Antibody Recognition of a Bacterial Cu-Zn Superoxide Dismutase

The target is a bacterial Cu-Zn superoxide dismutase: MATSKAVAVLHPTEGNTVSGTITFTREGNAVKVVADLTGLKPGTHGFHIHEFGDCSARDGASAGGHFNPASMPHGAPADKQRHAGDLGNIEAGQDGKAHLEIADSVLKLDGAGSILGRGVIVHAAPDDLKTQPTGNAGGRQACGVIGIAKP

The starting antibody Fv, numbered sequentially along each chain, is: VH: QVQLVQSGAEVKKPGSSVKVSCKASGGSFGDYNVGWVRQAPGQGLEWVGSVDVFEGYPNYARKFQGRVTITADKSSNIAYMELTSLRFEDTAVYYCARPSDDDDDDDDGGGGGRNIVWGQGTTVTVSS VL: QSALTQPPSASGSPGQSVTISCTGTYNDVRYKLLLSWYQQHAGKVPKLMIFESKWRPSGVPDRFSGSKSGNTASLTVSGLQAEDEADYYCSSISTDDGGEVFGGGTKLTVL

Computed backbone of the complex, before any changes:
């Protein structure tokens, strides 16, 4: 059976307090993304799937750049031209909590473009959805590896 | 605390070039873009461009496209802005700036979360 | 190519409130995400006062507040003090280039 659900448990990078979970669930031709994060400073934070599920560097640098198997420019989630990992932004309130629920038609849980085993990074600043190559999203505040979730 | 320290004032002739440096001190640029903003005498702030320090990818305001080159050396923590074919209207103070995390935030989940670190500015005067 | 229009000046007496507007051509959600206000005293570097239209960095007094309605953002300075006399700039992402654009600036005079 093809994977129907994946999860990333995010841990803070050095000097940061951001943690939480992001789940990825197959729903027809789309992947439903549900993120629940805590420890964020108020405001908007970029979050993206990165090429490597490697959170061994204390600053998250080991995860590499955005996951981009189709060699596209950076874009918004709704853009035709985007990295596969370009999931845009999540907004944190005054209490440092953030919740997001979206459906994404680009993400894959199987095949060559699968996000399984890739990294997830939550950034310090907003993804501006346009500036190459990262949306100017800033430093990495949390890192997690996308694994197969228990059904 | 990171500080951005810029090179000293320059007096240049029309048609020449200037290269302004911006060094991160007490820290690094990190993964933030380094932006360049100028201010002509008695005028407002004007964005010139930026560079992604991690990838070395520049972004330029359309007005300066073809005359400006912005680079960064992550290992030395120095960014540069070079402006060519100088004109009298390029006379300005040139600032580098970088987003920063607001390190004096406490556990109440409040405070700003973000800030900007500015260099001290570099005065470029274009005069014949 | 300034897409952001500010009044050139504003004034108020100590203790009063002053609101500075910033009006742009707005048709992109990204425009709202990056709207900032800067304070600049004469001869000094700019200081970030508001980011993302409403949030304050640490150390900025809560008498500085930001809001938005449609394509107009506002900076309100309540309880006006002499040290608030400065130039104020809004900025946002440029719709053309993906970089920044600044308003023309507002000189705030404290009477």
């Amino acid at each position: 059976m093809a994977t129907s659900k994946a999860v990333a448990v995010l841990h803070p990078t050095e000097g940061n307090t951001v943690s939480g979970t992001i789940t990825f669930t197959r729903e027809g031709n789309a992947v439903k993304v549900v993120a629940d994060l805590t420890g964020l400073k108020p405001g908007t934070h970029g979050f993206h799937i990165h090429e490597f599920g490697d959170c061994s560097a204390r600053d998250g640098a080991s995860a590499g750049g955005h996951f981009n198997p189709a060699s596209m420019p950076h874009g918004a989630p709704a853009d035709k031209q985007r990295h596969a990992g370009d999931l845009g932004n999540i907004e944190a309130g005054q209490d440092g909590k953030a919740h997001l629920e979206i459906a994404d038609s680009v993400l894959k849980l199987d095949g060559a473009g699968s996000i399984l085993g890739r990294g997830v990074i939550v950034h310090a600043a907003p993804d501006d959805l346009k500036t190459q190559p990262t949306g100017n999203a800033g430093g990495r505040q949390a890192c997690g590896v996308i694994g197969i979730a228990k059904p | 605390q990171v500080q951005l320290v810029q090179s000293g004032a320059e007096v240049k002739k029309p048609g020449s070039s200037v290269k302004v440096s911006c060094k991160a001190s007490g820290g690094s640029f990190g993964d933030y873009n380094v932006g360049w903003v100028r201010q002509a005498p008695g005028q407002g702030l004007e964005w010139v461009g930026s560079v992604d320090v991690f990838e070395g990818y520049p972004n330029y305001a359309r007005k300066f496209q073809g005359r400006v080159t912005i680079t960064a050396d992550k290992s030395s923590n120095i960014a540069y802005m070079e402006l060519t074919s100088l004109r009298f209207e390029d006379t300005a103070v040139y600032y580098c700036a970088r987003p920063s995390d607001d390190d004096d935030d406490d556990d109440d989940g409040g405070g700003g979360g973000r800030n900007i670190v500015w260099g001290q500015g570099t005065t470029v005067t274009v005069s014949s | 190519q300034s897409a952001l229009t500010q009044p050139p000046s504003a004034s108020g007496s100590p203790g009063q409130s002053v609101t500075i507007s910033c009006t742009g051509t707005y048709n992109d959600v990204r425009y709202k995400l990056l709207l900032s206000w800067y304070q600049q005293h004469a001869g000094k570097v700019p200081k970030l006062m508001i980011f993302e239209s409403k949030w304050r960095p640490s150390g900025v007094p809560d008498r500085f507040s930001g809001s938005k309605s449609g394509n107009t953002a506002s900076l309100t300075v309540s309880g006006l003090q002499a040290e608030d006399e400065a130039d104020y700039y809004c900025s946002s992402i440029s719709t053309d280039d993906g970089g920044e654009v600044f308003g023309g600036g507002t000189k705030l005079t404290v009477l």

All structures and binding outcomes here are computed predictions, with no measurement behind them.

The first mutant is heavy-chain Asp31→Glu/Asp108→Gly. Asp31, in CDR-H1, forms a salt bridge with target Arg140, while Asp108, in CDR-H3, has no steady contact. The mutant is predicted to bind more tightly than the starting design and becomes the reference, on which further mutants are built. Glu31 keeps the bridge and also packs against target Gly138 and Arg140, whereas Gly108 remains uninvolved. The longer side chain may fit better, although removing a charge from the acidic CDR-H3 could also contribute.

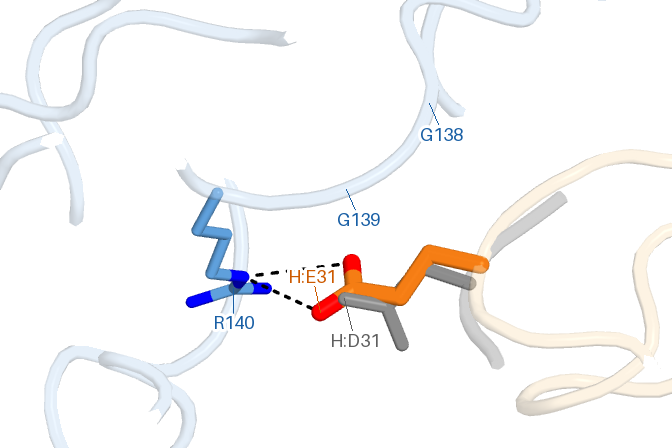
Heavy-chain Asp31→Glu beside target Gly138, Gly139 and Arg140, with the old side chain gray, the new one orange and the target blue. Each close-up shows one of several predicted models, with close polar atoms joined by dashes; the text counts only contacts that most of the models share.

In heavy-chain Asn33→His/Arg114→Phe, Asn33 normally rests against target Asn136 with a backbone hydrogen bond, and Arg114 lies on target Ala125 and Pro126. The complex is expected to form less readily than that of the reference. His33 retains the packing without the bond, and Phe114 finds no stable partner. Either loss could be responsible.

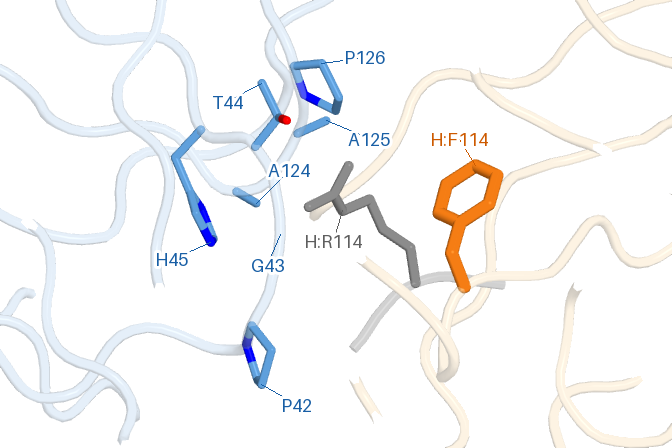
Heavy-chain Arg114→Phe near target Ala124, Ala125 and Pro126.

Heavy-chain Glu31→Ile/Asp105→Glu alters the partner of target Arg140 and a CDR-H3 residue with no lasting contact. This mutant is predicted to underperform the reference. The pose shifts, and Ile31 makes only a backbone-to-backbone hydrogen bond with target Gly139. Heavy-chain Tyr32 leaves target Ala125 and Gly138, while heavy-chain Phe54 settles on target Asp59 and Ala61. Isoleucine cannot pair with arginine's charge, a plausible but unisolated cause.

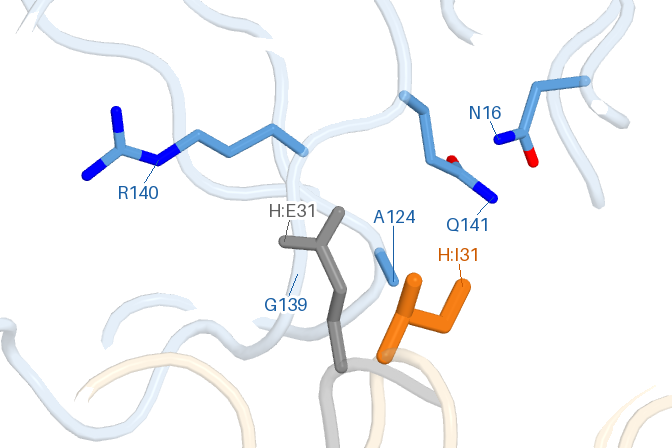
Heavy-chain Glu31→Ile near target Gly139 and Arg140, with the old binder laid onto the new pose.

Heavy-chain Ile116→Val shortens a CDR-H3 residue that does not steadily touch the target. Modelling suggests that this hinders recognition. Val116 makes no contact either, but heavy-chain Arg114 exchanges its packing on target Ala125 and Pro126 for a salt bridge with target Asp128. Ile116 may therefore help position the loop, and a new salt bridge need not repay lost packing.

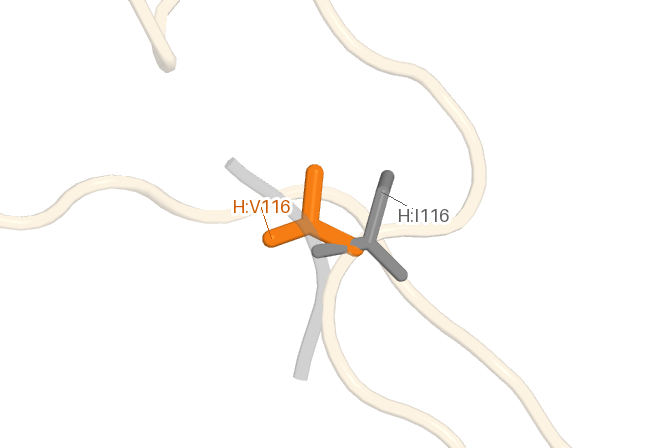
Heavy-chain Ile116→Val, with no target residue close enough to be drawn.

Light-chain Glu52→Leu/Trp55→Thr changes CDR-L2. Glu52 hydrogen-bonds to the side chain and backbone of target Thr44 and packs on Gly43, Thr44 and Pro126, while Trp55 covers target Pro42, Gly43 and Gln94. Predicted binding is looser than for the reference. In a shifted pose, Leu52 touches only Pro126, Thr55 disengages, and heavy-chain Arg114 loses its packing. Leucine's side chain cannot accept hydrogen bonds and threonine lacks the broad indole surface, so both replacements may carry a cost.

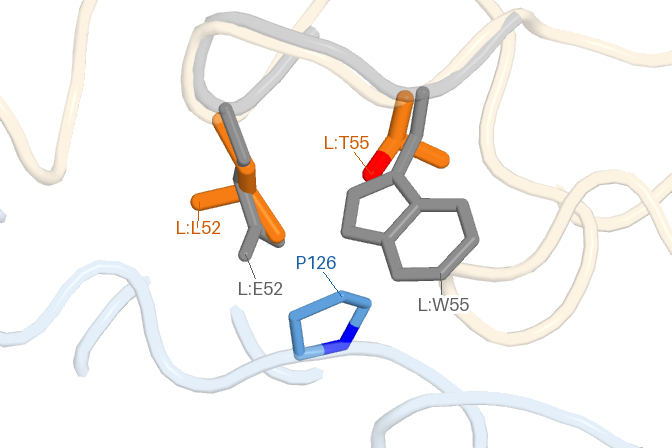
Light-chain Glu52→Leu/Trp55→Thr near target Pro126, with the old binder laid onto the new pose.

The next mutant joins heavy-chain Gly110→Leu with light-chain Leu34→Asn. Gly110 has no steady contact, and Leu34, in CDR-L1, sits against target Pro126 and Asp128. The complex is computed to form far less readily, and no reliable pose emerges. A polar amide may suit the proline ring poorly, or CDR-H3 may need glycine's flexibility.

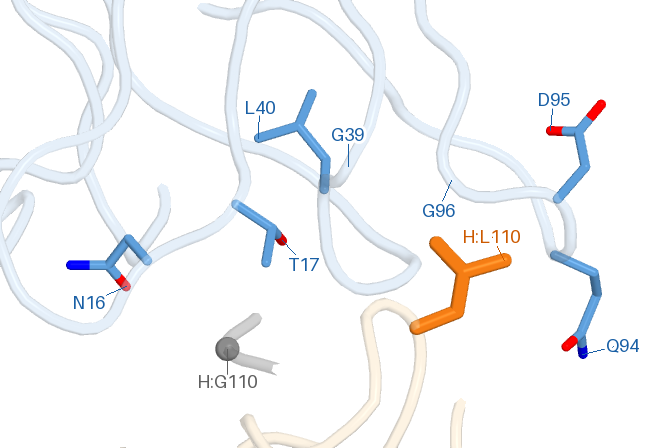
Heavy-chain Gly110→Leu near target Leu40, Gln94 and Asp95, with the mutant laid onto the earlier pose.

Heavy-chain Asp101→Pro/Gly112→Arg acts on CDR-H3, where Asp101 packs on target Ala124 and Gly112 grazes target Lys41. The mutant is expected to fall far behind the reference. Its placement is too uncertain to assign contacts. Proline restricts the backbone, and arginine brings bulk and positive charge near a lysine, so either might upset the loop.

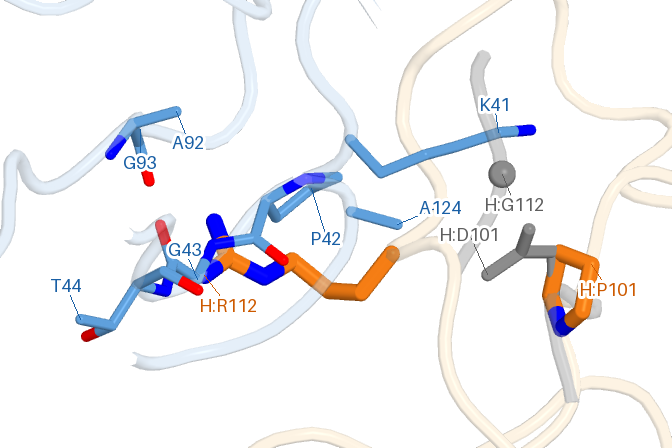
Heavy-chain Asp101→Pro/Gly112→Arg near target Lys41, Pro42 and Ala124, with the mutant laid onto the earlier pose.

Heavy-chain Asp104→Asn/Arg114→Gly replaces an aspartate with no regular partner and the arginine lying on target Ala125 and Pro126. The model indicates poorer recognition. Neither new residue engages the target, although heavy-chain Gly112 gains a backbone hydrogen bond with target Ala124. Since phenylalanine also lost the contact at 114, arginine's long, flexible chain may be what reaches this patch.

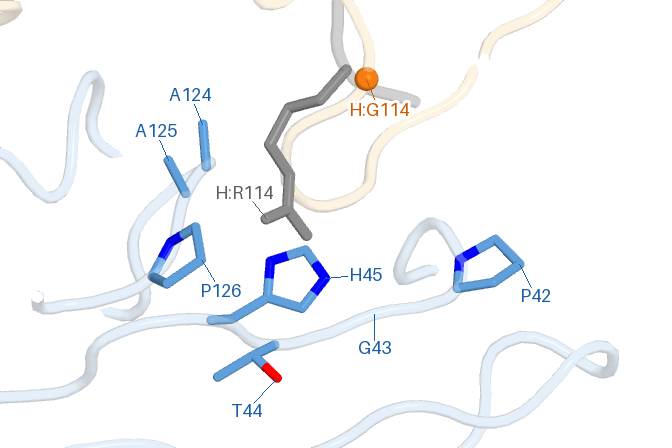
Heavy-chain Arg114→Gly near target Ala124, Ala125 and Pro126.

In heavy-chain Tyr32→Lys/Gly109→Ile, the original tyrosine leans on target Ala125 and Gly138, and the glycine has no persistent contact. Binding is predicted to be much looser, with no dependable pose. A flat ring probably fits these small residues better than a charged, mobile lysine, though a branched residue in the glycine stretch could also interfere.

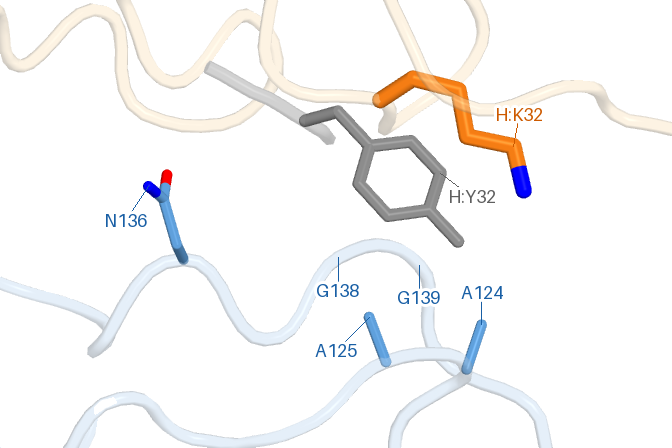
Heavy-chain Tyr32→Lys near target Ala125, Asn136 and Gly138.

Heavy-chain Asp52→Thr changes a CDR-H2 residue that packs on target Pro133. The complex is expected to form far less readily, and the model cannot place the antibody with confidence. This lone replacement marks the position as sensitive, but its modest contact does not explain the size of the effect. Aspartate may help shape the loop.

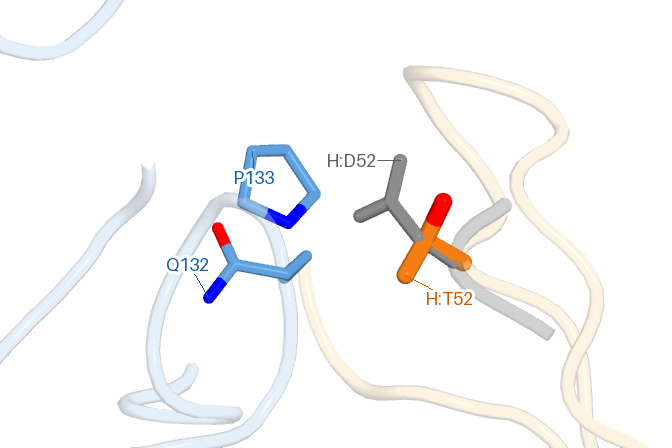
Heavy-chain Asp52→Thr beside target Gln132 and Pro133.

Heavy-chain Asn33→Leu/Glu55→Phe replaces the partner of target Asn136 and a CDR-H2 glutamate resting on target Pro133. The mutant is predicted to underperform the reference by a wide margin and has no trustworthy pose. Both sites become hydrophobic, which may suit these largely polar loops badly. Together with the histidine result, this hints at a preference for asparagine at 33 without isolating it.

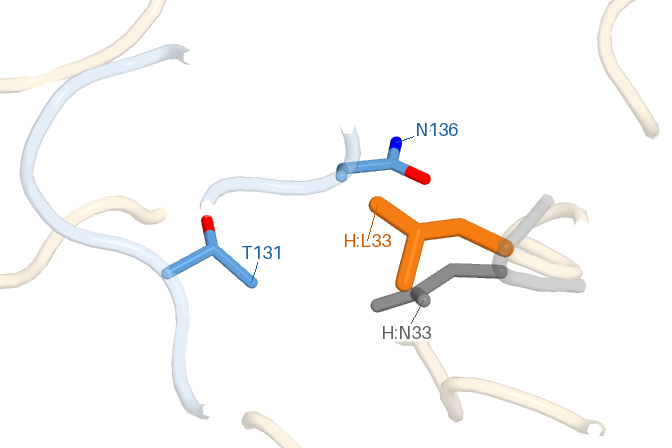
Heavy-chain Asn33→Leu near target Thr131 and Asn136, with the mutant laid onto the earlier pose.

Light-chain Gly98→Asp/Glu100→Tyr modifies CDR-L3, where Gly98 makes a backbone hydrogen bond with target Thr131 and Glu100 has no steady partner. Modelling suggests enhanced recognition, and this mutant becomes the reference. Asp98 only brushes target Lys130, and Tyr100 only brushes target Asp128 and Asn136. Heavy-chain Glu31 meanwhile leaves target Arg140 for Ala124, Gly139 and Gln141. Such light contacts explain little, but an acid near Lys130 and one fewer near Asp128 may improve the charge match.

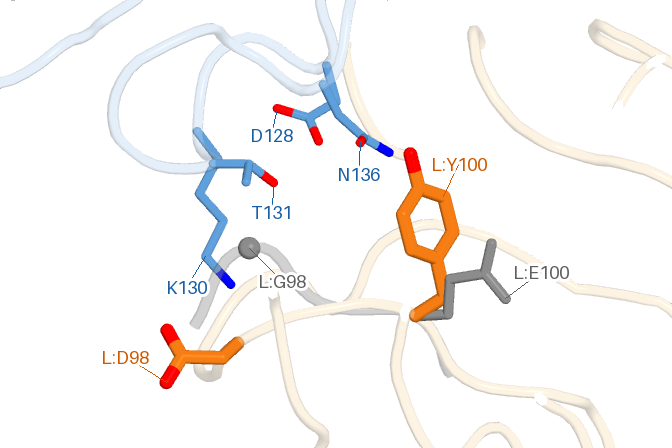
Light-chain Gly98→Asp/Glu100→Tyr near target Asp128, Lys130, Thr131 and Asn136.

Heavy-chain Glu31→Tyr is next combined with light-chain Glu52→Ser. Glu31 now packs on target Ala124 and Gln141 and hydrogen-bonds to Gly139 and Gln141, while Glu52 holds target Gly43 and Thr44. Computed binding is much looser than for the reference. Tyr31 keeps the Ala124 and Gly139 contacts and adds hydrogen bonds to target Glu14 and Asn16. Ser52, however, loses its hold, and light-chain Trp55 parts from target Gln94. Serine is probably too short to reach Thr44, although the tyrosine may share the blame.

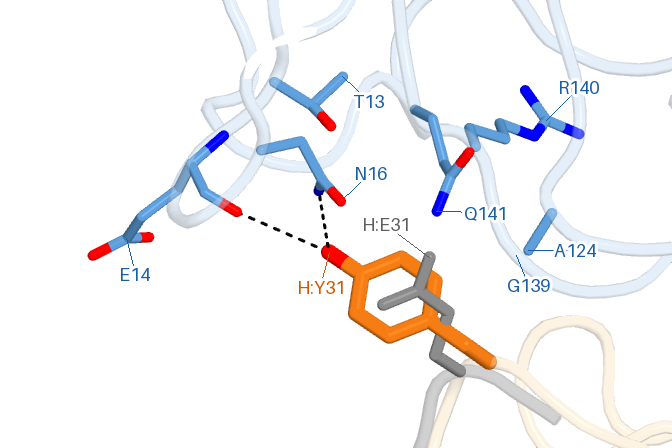
Heavy-chain Glu31→Tyr near target Glu14, Asn16, Ala124 and Gly139.

Another mutant pairs heavy-chain Glu31→Asp with light-chain Ser94→Arg. Glu31 has the contacts just described, and Ser94, in CDR-L3, makes a backbone hydrogen bond with target Lys130. The complex is predicted to form less readily. The pose shifts and Asp31 bridges to target Arg140, but Arg94 loses the hydrogen bond and merely skims Lys130. Like charges may repel there, and the shorter acid at 31 may also matter.

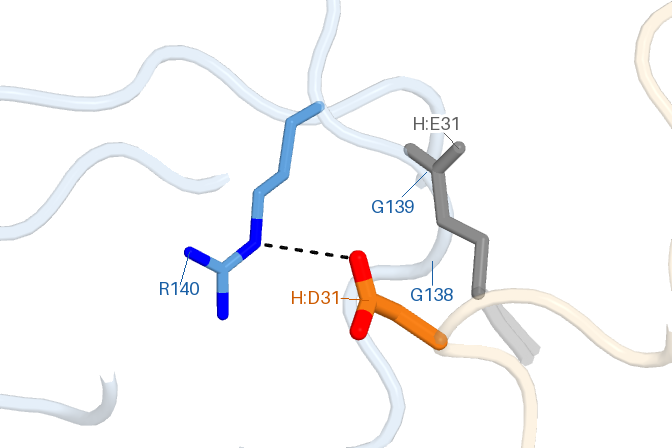
Heavy-chain Glu31→Asp beside target Gly138, Gly139 and Arg140, with the old binder laid onto the new pose.

Heavy-chain Phe54→Asn removes a CDR-H2 ring that lies against target Asp59, Ala61, Gly139 and Arg140. The mutant is expected to outbind the reference and takes its place. Asn54 has no steady contact, but the pose shifts and heavy-chain Glu31 regains its salt bridge with Arg140, packing on Gly138 and Gly139. The ring may have held the antibody in a less favorable orientation despite its own contacts.

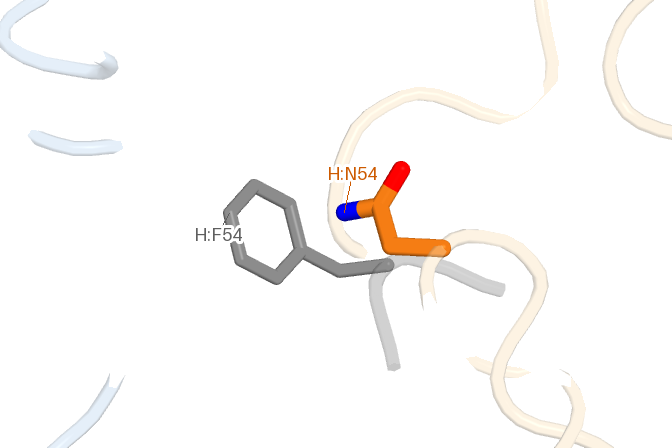
Heavy-chain Phe54→Asn, with the old binder laid onto the new pose and no target residue close enough to be drawn.

Heavy-chain Asn59→Gln lengthens a CDR-H2 residue that packs on target Gln132 and hydrogen-bonds to its backbone. The model suggests that this hinders recognition. Gln59 loses the bond and only grazes target Lys130, Thr131 and Gln132. The extra methylene probably carries the amide out of register.

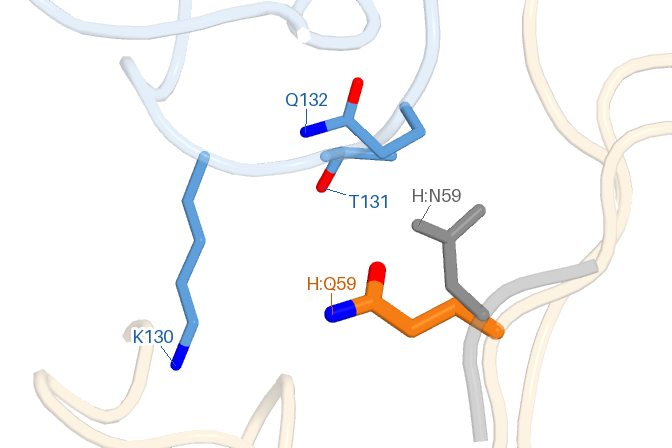
Heavy-chain Asn59→Gln beside target Lys130, Thr131 and Gln132.

The best design overall carries heavy-chain Asp31→Glu/Phe54→Asn/Asp108→Gly and light-chain Gly98→Asp/Glu100→Tyr. It has a confidently modelled interface and is predicted to bind far better than the starting design. Its sequence is: VH: QVQLVQSGAEVKKPGSSVKVSCKASGGSFGEYNVGWVRQAPGQGLEWVGSVDVNEGYPNYARKFQGRVTITADKSSNIAYMELTSLRFEDTAVYYCARPSDDDDDDDGGGGGGRNIVWGQGTTVTVSS VL: QSALTQPPSASGSPGQSVTISCTGTYNDVRYKLLLSWYQQHAGKVPKLMIFESKWRPSGVPDRFSGSKSGNTASLTVSGLQAEDEADYYCSSISTDDDGYVFGGGTKLTVL

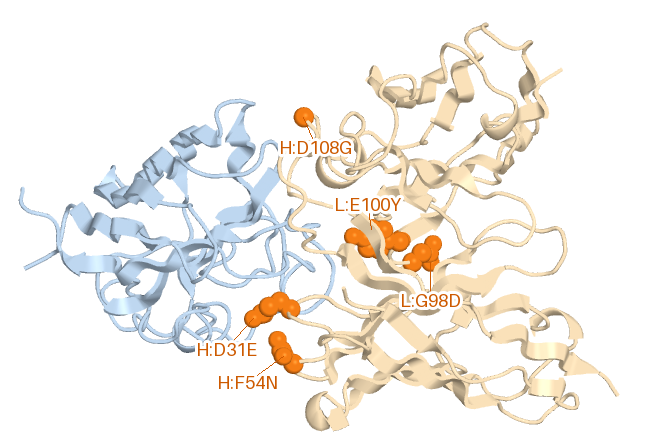
The final complex, with the target pale blue, the binder pale orange and the side chains that differ from the start as orange spheres.

The predictions favor a binder that follows the target's loop from Ala125 to Arg140 while holding the patch around Thr44. In the heavy chain, this means Glu31 toward target Arg140, the Tyr32 ring on Ala125 and Gly138, and Arg114 reaching Ala125. It also means short polar residues: Asn33 at target Asn136, Asp52 at Pro133 and Asn59 at Gln132. At heavy-chain 54, asparagine is preferred to phenylalanine.

In the light chain, the predictions favor Glu52 bonding to target Thr44, Trp55 covering Pro42, Gly43 and Gln94, and Leu34 on Pro126. CDR-L3 does best with Ser94 bonding to target Lys130 and the pair Asp98 and Tyr100, the latter hydrogen-bonded to target Asp128 in the final model. Many of these preferences rest on paired replacements and remain tentative. The models argue against bulk in the CDR-H3 glycine stretch, positive charge beside the target's lysines, and even conservative changes at heavy-chain 52, 59 and 116.